Antibody recognition of an EthD domain-containing protein

The target is an EthD domain-containing protein from Hyphomicrobiales. All structures and outcomes described here are predictions from a structural model, plausible but untested by experiment.

Target sequence: MARMVVIYPTPENVEAFDRHYFEIHVPLAKKIPGLRKYEVSDGPIATPVGPSSIHRIGTLHFDDLAAIKKAFASPEGQAAAADRRLFAPDDSGVQMFLFDDRDV

Starting antibody Fv, numbered sequentially along each chain: VH: QVQLVQSGAEVKKPGASVKVSCKASGYNIGLSAVNWVRQAPGQGLEWMGWIVADFRNTDYAQKVQGRVTMTADTSTSTAYMDLRSLRSDDTAVYYCARLPFTAKDIEKHVWGQGTTVTVSS VL: DIVMTQTPLSLSVTPGQPASISCKSSQSLENIFIINALYWYLQKPGQPPQLLIYEVSNRFSGVPDRFSGSGSGTDFTLKISRVEAEDVGIYYCMQTFSLPFTFGQGTKVEIK

Backbone model:
């Protein structure tokens, strides 16, 4: 299994971000080929030392890293990636991590 | 029909400001980026920045950072580019544009007609 | 900033002959999420740029099939199989891989 974790810092306009994210972005992302599961954080995100500056964490599950690369080469993956660049631009502080999973 | 219509030509002195408007019809400017691109006489194209109005997301090219503000009024479907502390090398045609990101939106690609800004003493 | 370098900067072509314009980026225009971030424009005198090719190789609506785009990574090419009088103008490549978006210097195409 592999996953892509997307970490969104608190945006300038939280209400507009959330409306777009759930009404537009999530439906686009659900069309990505090979996507097995899509989870998002619910409510405030805490740290051991207090509130975080992170607004939303999304986790997308795939079979392996090759499946992620293939998914984002597709028209559906490209549409979702382009949409993300509008509501959370590349220099907004958004972080994305791709990695294989194993049980320990 | 998607269209961008810009305000008219401006003549300014060094140190002044200019505010160019860009009125969109046929689409919602709040959910898409309005890009600003300029072209000095006889020169190439230079991207200045963009705004996605509903998110209040702006990004500016380093060369104009600190001198430019891009805003939008979604109720009038109009974007604005305000360039301050004008210099003679700011003389250019200024375009607003909806630049393409995906094939699904490609038919909504459009440029405004351009606004000539002349900065001379 | 990604520098886009076009060659040649000027091209004089006999009508009906082919033309080829190169665009090289200072870094790859590809990663996992962004794979086709290269566009070609034609600007005629007194007009805004008009889109010819989007996402490396796709012709925009109404663009004749004598225009074709190709390339990947850092190397991209626009070809005109048979240059016509209406093709005269300045051609620009543009990258959308990273901010700031940047254009090549332009290639002026003339009929000889």
């Amino acid at each position: 299994m592999a996953r892509m974790v997307v970490i969104y810092p608190t945006p300038e306009n939280v209400e507009a971000f959330d409306r777009h994210y759930f009404e537009i972005h999530v439906p686009l992302a659900k069309k990505i080929p090979g996507l097995r599961k899509y989870e998002v954080s619910d409510g405030p995100i805490a740290t051991p030392v207090g509130p975080s500056s992170i607004h939303r964490i999304g986790t997308l599950h795939f079979d392996d890293l090759a499946a992620i690369k293939k998914a984002f080469a597709s028209p559906e993956g490209q549409a979702a990636a382009a949409d993300r660049r509008l509501f959370a631009p590349d220099d907004s502080g958004v972080q994305m991590f791709l990695f294989d999973d194993r049980d320990v | 029909q998607v269209q961008l219509v810009q305000s008219g030509a401006e003549v300014k002195k060094p140190g002044a400001s200019v505010k160019v408007s860009c009125k969109a019809s046929g689409y919602n400017i709040g959910l898409s980026a309005v890009n600003w691109v300029r072209q000095a006489p006889g020169q190439g194209l230079e991207w200045m920045g963009w705004i996605v109005a509903d998110f209040r997301n702006t990004d500016y090219a380093q060369k104009v950072q600190g001198r430019v503000t891009m805003t939008a009024d979604t109720s009038t479907s109009t974007a604005y580019m305000d360039l301050r502390s004008l210099r003679s090398d700011d003389t250019a045609v200024y375009y607003c544009a909806r630049l393409p990101f995906t094939a699904k939106d490609i038919e909504k690609h459009v440029w405004g007609q351009g606004t000539t800004v002349t900065v001379s003493s | 900033d990604i520098v886009m370098t076009q060659t040649p900067l000027s091209l004089s072509v006999t009508p009906g002959q082919p033309a080829s314009i190169s665009c090289k980026s200072s870094q790859s225009l590809e990663n996992i999420f962004i794979i086709n971030a290269l566009y070609w424009y034609l600007q005629k005198p007194g007009q805004p740029p008009q889109l010819l090719i989007y996402e490396v190789s796709n012709r925009f609506s109404g663009v004749p099939d004598r225009f074709s785009g190709s390339g990947s990574g850092t190397d991209f090419t626009l070809k005109i199989s048979r240059v016509e009088a209406e093709d005269v103008g300045i051609y620009y490549c543009m990258q959308t891989f990273s901010l700031p978006f940047t254009f090549g210097q332009g290639t002026k195409v003339e009929i000889k």

The first candidate carries heavy-chain Asn57Leu, in CDR-H2, and is inferior to the starting design by the score. The asparagine hydrogen-bonds to the target backbone at Leu86 and Phe87 and rests against target Pro89, whereas the leucine cannot be placed reliably. Its side chain has no polar group to offer a backbone, so lost hydrogen bonding is a plausible but uncertain cause. The starting design remains the running best.

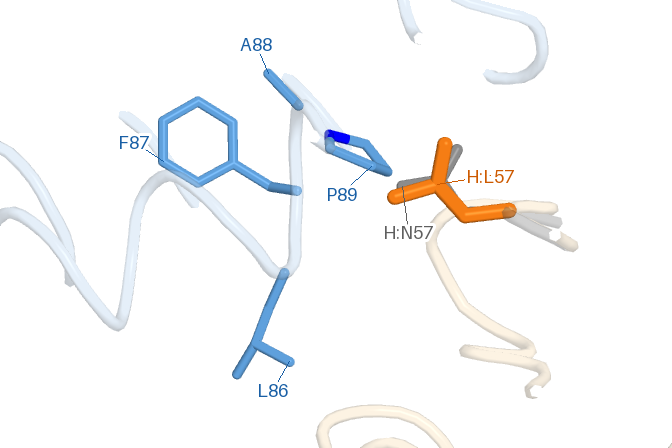
Heavy-chain Asn57Leu is overlaid on the earlier pose beside target Leu86, Phe87 and Pro89, with the old side chain gray, the new one orange and the target residues blue. Dashes in these pictures mark polar contacts in a single prediction; only those that persist from model to model count as bonds in the text.

Light-chain Ile35Leu, in CDR-L1, is computed to be about neutral. Both isomers lie against target Ala73 and Gln78, which suggests that this surface is indifferent to where the side chain branches. Isoleucine stays.

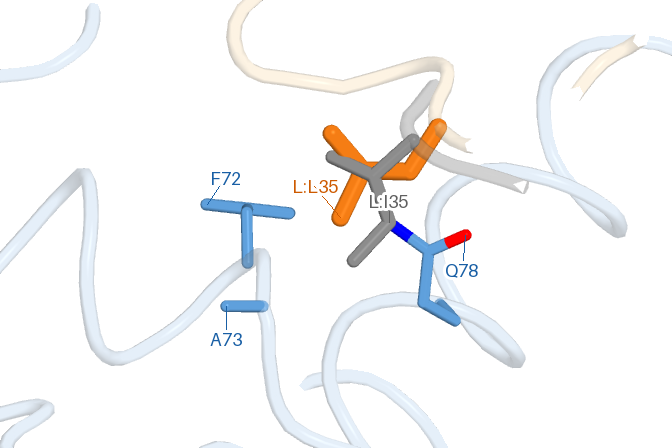
Light-chain Ile35Leu is shown with target Phe72, Ala73 and Gln78.

Heavy-chain Asp59Lys, in CDR-H2, is computed to be strongly favorable. The aspartate holds a negative charge close to another on target Asp91, and the lysine forms a salt bridge with that same residue. Replacing repulsion with attraction probably accounts for the size of the effect. New contacts also appear elsewhere: heavy-chain Arg56 meets target Glu12 and hydrogen-bonds to its backbone, and heavy-chain Phe101 settles against target Arg85. This candidate becomes the running best.

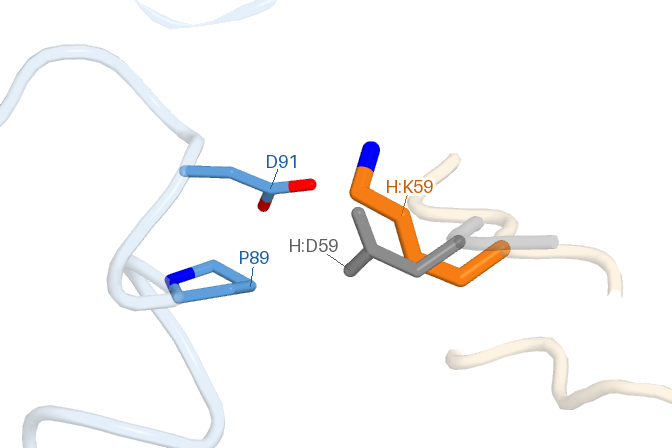
Heavy-chain Asp59Lys is shown with target Pro89 and Asp91.

The next candidate adds heavy-chain Leu31Ser, in CDR-H1, and is superior by the score. Either side chain only grazes target Leu86. Meanwhile, heavy-chain Asp54 loses a backbone hydrogen bond with target Asn13, and heavy-chain Arg56 loses its hydrogen bond to target Glu12 and its packing against target Asn13. These contacts do not explain the gain, although a small polar residue may suit the edge of an interface better than a largely unused hydrophobic one. The mutation is carried forward.

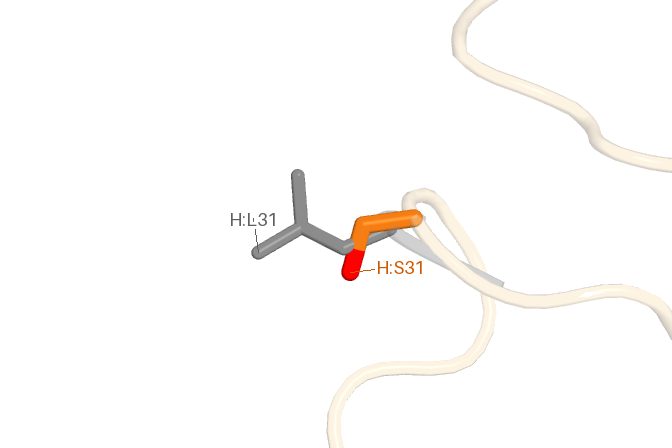
Heavy-chain Leu31Ser is shown with no target residue near enough to draw.

Heavy-chain Lys59Tyr gives a candidate far inferior to the running best by the score. Tyrosine still lies against target Asp91, but its neutral ring cannot replace the salt bridge. The binding pose moves, and light-chain Ile35 loses a backbone hydrogen bond with target Gln78. Taken together, aspartate, lysine and tyrosine suggest that heavy-chain position 59 needs a complementary charge more than mere contact. Lysine is retained.

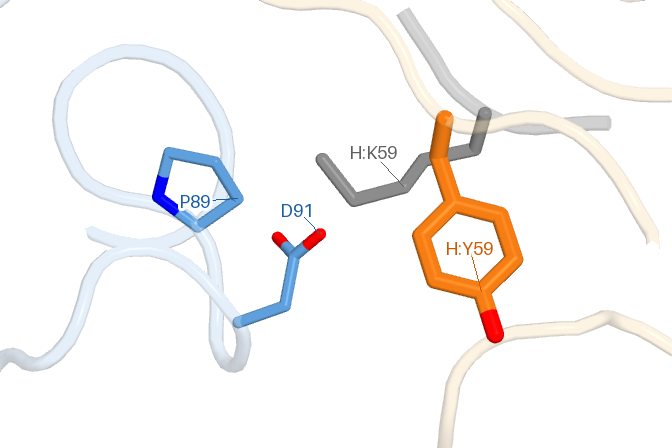
Heavy-chain Lys59Tyr is shown with target Pro89 and Asp91.

Light-chain Phe33Ile, in CDR-L1, leaves the score essentially unchanged. The phenylalanine sits on a hydrophobic patch formed by target Met4, Phe72, Met96 and Leu98, and makes a backbone hydrogen bond with target Gln78. Isoleucine keeps that bond and the contacts with target Met4 and Phe72, though it no longer reaches the rest of the patch. A smaller nonpolar residue thus appears adequate, but the running best keeps phenylalanine.

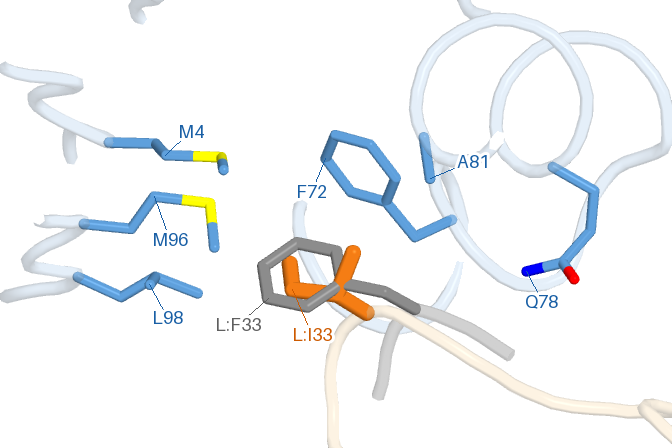
Light-chain Phe33Ile is shown with target Met4, Phe72, Gln78, Met96 and Leu98.

At the same position, light-chain Phe33Lys is computed to be strongly unfavorable. Lysine gives up the hydrophobic patch and finds no lasting contact with the target. The pose changes, with light-chain Ile34 leaving target Arg85 and light-chain Ile35 losing both its packing and its backbone hydrogen bond at target Gln78. Since isoleucine is tolerated, the likely obstacle is the cost of burying a charge among nonpolar side chains. The mutation is dropped.

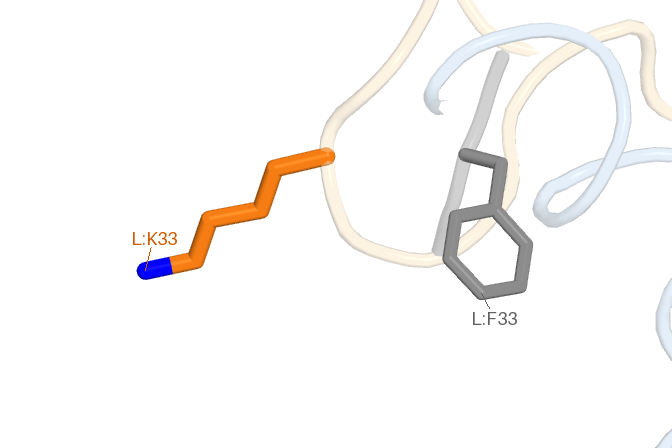
Light-chain Phe33Lys is shown with the earlier binder overlaid on the new pose and no target residue near enough to draw.

Heavy-chain Arg56Ile, in CDR-H2, is computed to be favorable. In the running best the arginine rests against target Glu12 without forming a salt bridge, and isoleucine rests against the same residue, so the contacts offer no clear explanation. One possibility is that a shorter, less flexible side chain supplies similar packing while giving up less freedom of motion. Isoleucine joins heavy-chain Ser31 and Lys59 in the running best.

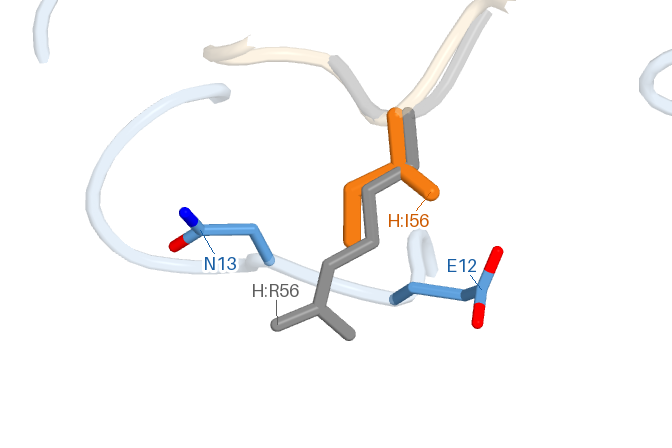
Heavy-chain Arg56Ile is shown with target Glu12 and Asn13.

With heavy-chain Thr102Ser, in CDR-H3, the score stays about level. Threonine packs against target Ala82, while serine, a methyl group smaller, only brushes target Gln78, Ala79 and Ala82. Heavy-chain Phe101 now contacts target Ala82, and heavy-chain Trp50 and Phe55 contact target Leu86, which may offset the loss. Threonine is kept.

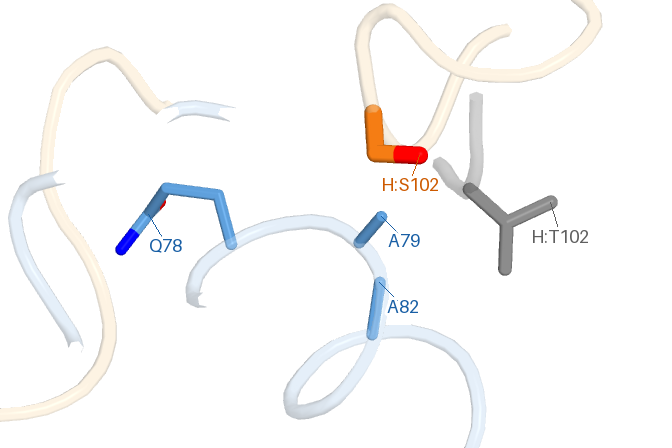
Heavy-chain Thr102Ser is shown with target Gln78, Ala79 and Ala82, the earlier binder overlaid on the new pose.

The candidate bearing heavy-chain Asp54Tyr, in CDR-H2, is far inferior by the score. Aspartate has only marginal contact with target Asn13 and Ala16, and tyrosine packs against the latter. At target Leu86, heavy-chain Trp50 and Phe55 gain contact as heavy-chain Val52 loses it, and light-chain Ile35 loses its backbone hydrogen bond with target Gln78. The bulky ring may disturb how the loop sits, although this mixture of gains and losses does not clearly explain so large a penalty. Aspartate stays.

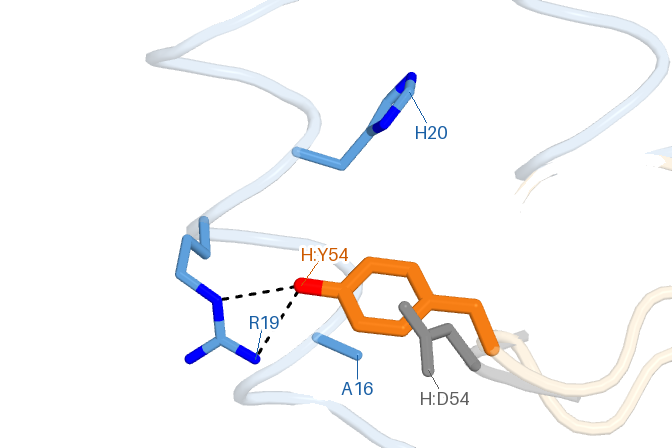
Heavy-chain Asp54Tyr is shown with target Ala16, Arg19 and His20.

Heavy-chain Phe101Thr, in CDR-H3, is computed to be unfavorable. The phenyl ring covers target Arg85 and Leu86, whereas threonine scarcely reaches target Ala82. Packing is also lost between heavy-chain Thr102 and target Ala82, and between light-chain Ile34 and target Arg85. Heavy-chain Trp50, Phe55 and Asn57 gain contacts along the same helix, but these apparently cannot substitute for a broad nonpolar side chain. The running best is unchanged.

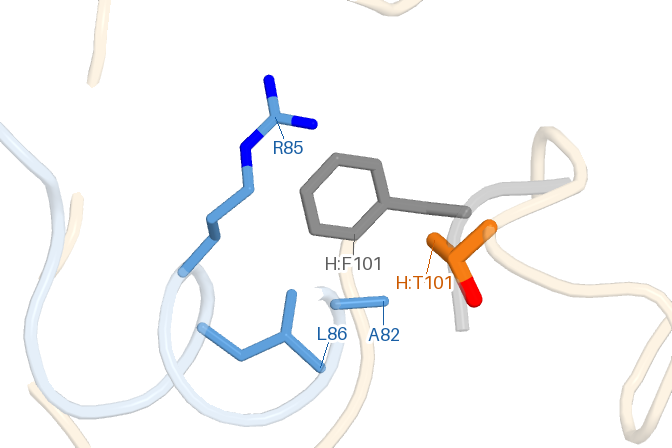
Heavy-chain Phe101Thr is shown with target Ala82, Arg85 and Leu86.

In CDR-L3, light-chain Phe97Leu is computed to be strongly unfavorable. Both residues make a backbone hydrogen bond with target Arg85, so the direct contact does not explain the result. Heavy-chain Thr102 parts from target Ala82, while heavy-chain Trp50, Phe55 and Asn57 gain contacts. The ring may help to support the surrounding loops, and it is retained.

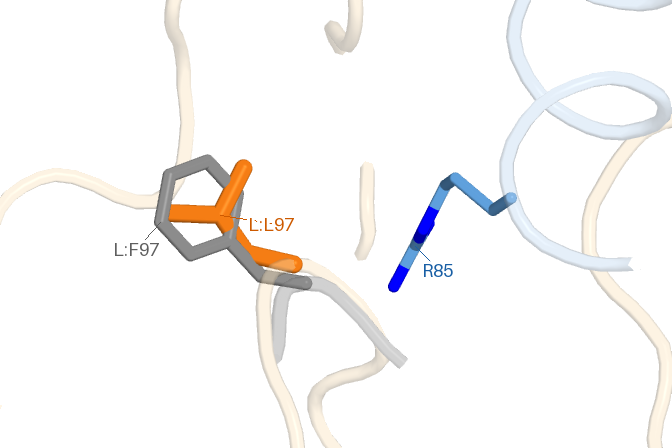
Light-chain Phe97Leu is shown with target Arg85.

Light-chain Ile35Leu, now made in the present running best, is again about neutral by the score. Leucine reproduces the packing against target Ala73 and Gln78 and the backbone hydrogen bond with the latter. The isomers appear interchangeable in this background too, and isoleucine remains.

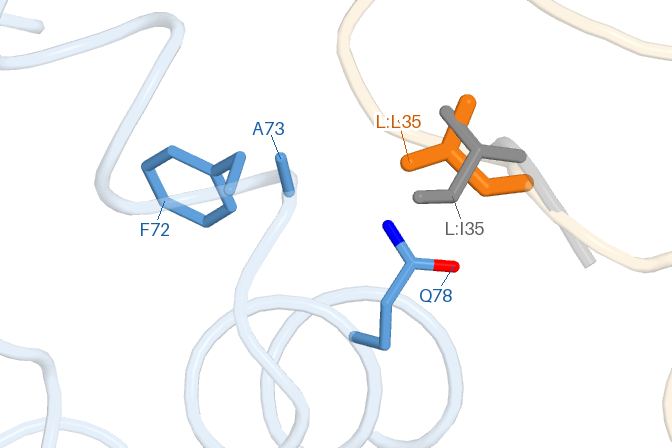
Light-chain Ile35Leu is shown beside target Phe72, Ala73 and Gln78.

Next along CDR-L1, light-chain Asn36Gly makes no appreciable difference to the score. Asparagine and glycine each just skim target Gln78, and heavy-chain Thr102 gains a contact with target Leu86. The amide side chain seems to contribute little, but its removal brings no advantage and is not carried forward.

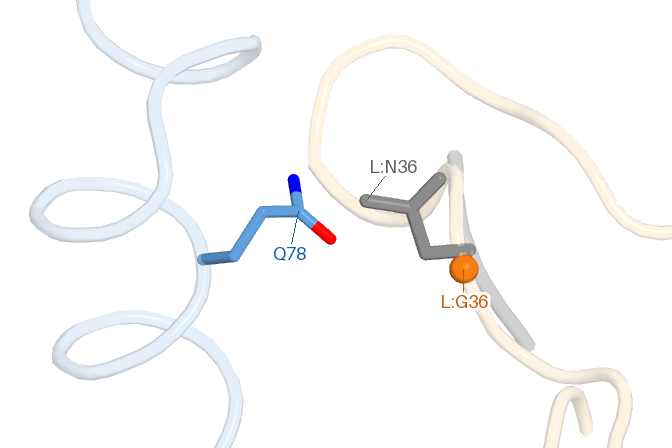
Light-chain Asn36Gly is shown with target Gln78.

Light-chain Phe97Ile yields a candidate that is far inferior by the score. The backbone hydrogen bond with target Arg85 again survives. Heavy-chain Thr102 loses target Ala82, while heavy-chain Trp50, Phe55 and Phe101 gain packing. The contacts leave the penalty unexplained, but the similar results for leucine and isoleucine suggest that the size or flat shape of the ring matters. Phenylalanine stays.

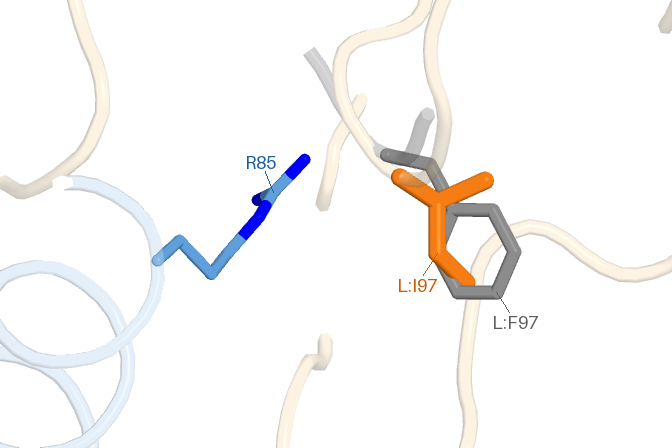
Light-chain Phe97Ile is shown with target Arg85.

Light-chain Ile34Tyr, in CDR-L1, is computed to be unfavorable. Isoleucine lies against target Arg85. Tyrosine keeps that contact, extends to target Ala81 and hydrogen-bonds to target Arg84, and heavy-chain Phe55 gains packing on target Leu86. The added contacts do not account for the decline, which may reflect a cost of accommodating the larger side chain. The mutation is set aside.

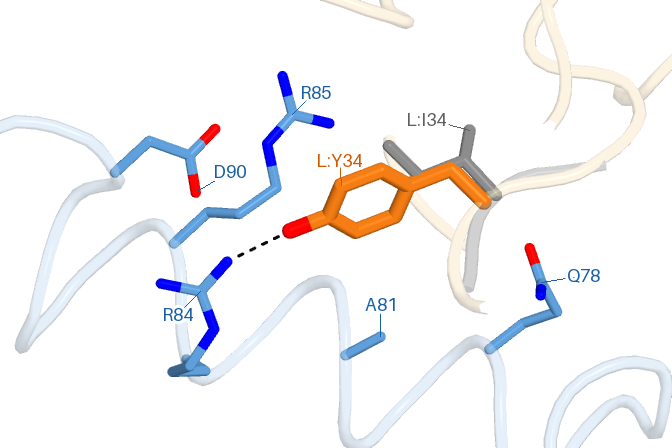
Light-chain Ile34Tyr is shown with target Ala81, Arg84 and Arg85.

The best design overall combines heavy-chain Leu31Ser, Arg56Ile and Asp59Lys with the unchanged light chain. It is far superior to the starting design by the score, and its interface is predicted with moderate confidence.

Final sequence: VH: QVQLVQSGAEVKKPGASVKVSCKASGYNIGSSAVNWVRQAPGQGLEWMGWIVADFINTKYAQKVQGRVTMTADTSTSTAYMDLRSLRSDDTAVYYCARLPFTAKDIEKHVWGQGTTVTVSS VL: DIVMTQTPLSLSVTPGQPASISCKSSQSLENIFIINALYWYLQKPGQPPQLLIYEVSNRFSGVPDRFSGSGSGTDFTLKISRVEAEDVGIYYCMQTFSLPFTFGQGTKVEIK

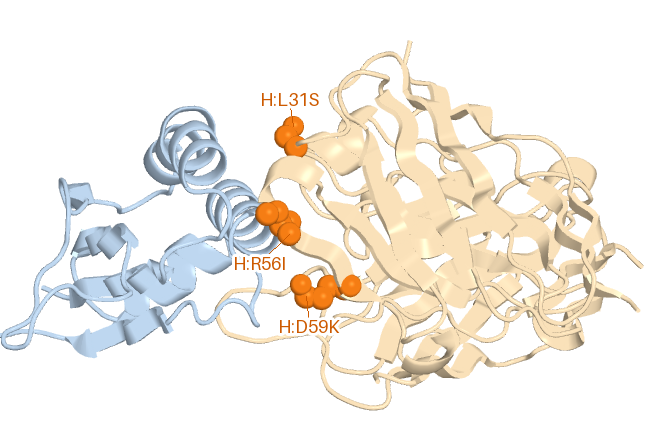
The whole final complex is shown with the target pale blue, the binder pale orange and the side chains that differ from the start as orange spheres.

Against this target, the predictions favor a positive charge at heavy-chain position 59, facing target Asp91, and an asparagine at heavy-chain position 57 to hydrogen-bond to the target backbone at Leu86. They favor a nonpolar residue, either phenylalanine or isoleucine, at light-chain position 33 on the patch around target Met4 and Phe72. At target Arg85 and Leu86, the modelled interface rests on the broad ring of heavy-chain Phe101, accompanied by heavy-chain Val52, light-chain Ile34 and backbone hydrogen bonds from light-chain Thr96 and Phe97. Serine and isoleucine are preferred at heavy-chain positions 31 and 56 respectively, for less evident reasons, while heavy-chain position 102 and light-chain positions 35 and 36 tolerate the changes tried.

The predictions disfavor aspartate or tyrosine opposite target Asp91, lysine in the hydrophobic patch, and leucine in place of heavy-chain Asn57. They also count against smaller, nonaromatic replacements for heavy-chain Phe101 or light-chain Phe97, and against tyrosine at heavy-chain position 54 or light-chain position 34, where more contact with the target comes with a poorer computed outcome.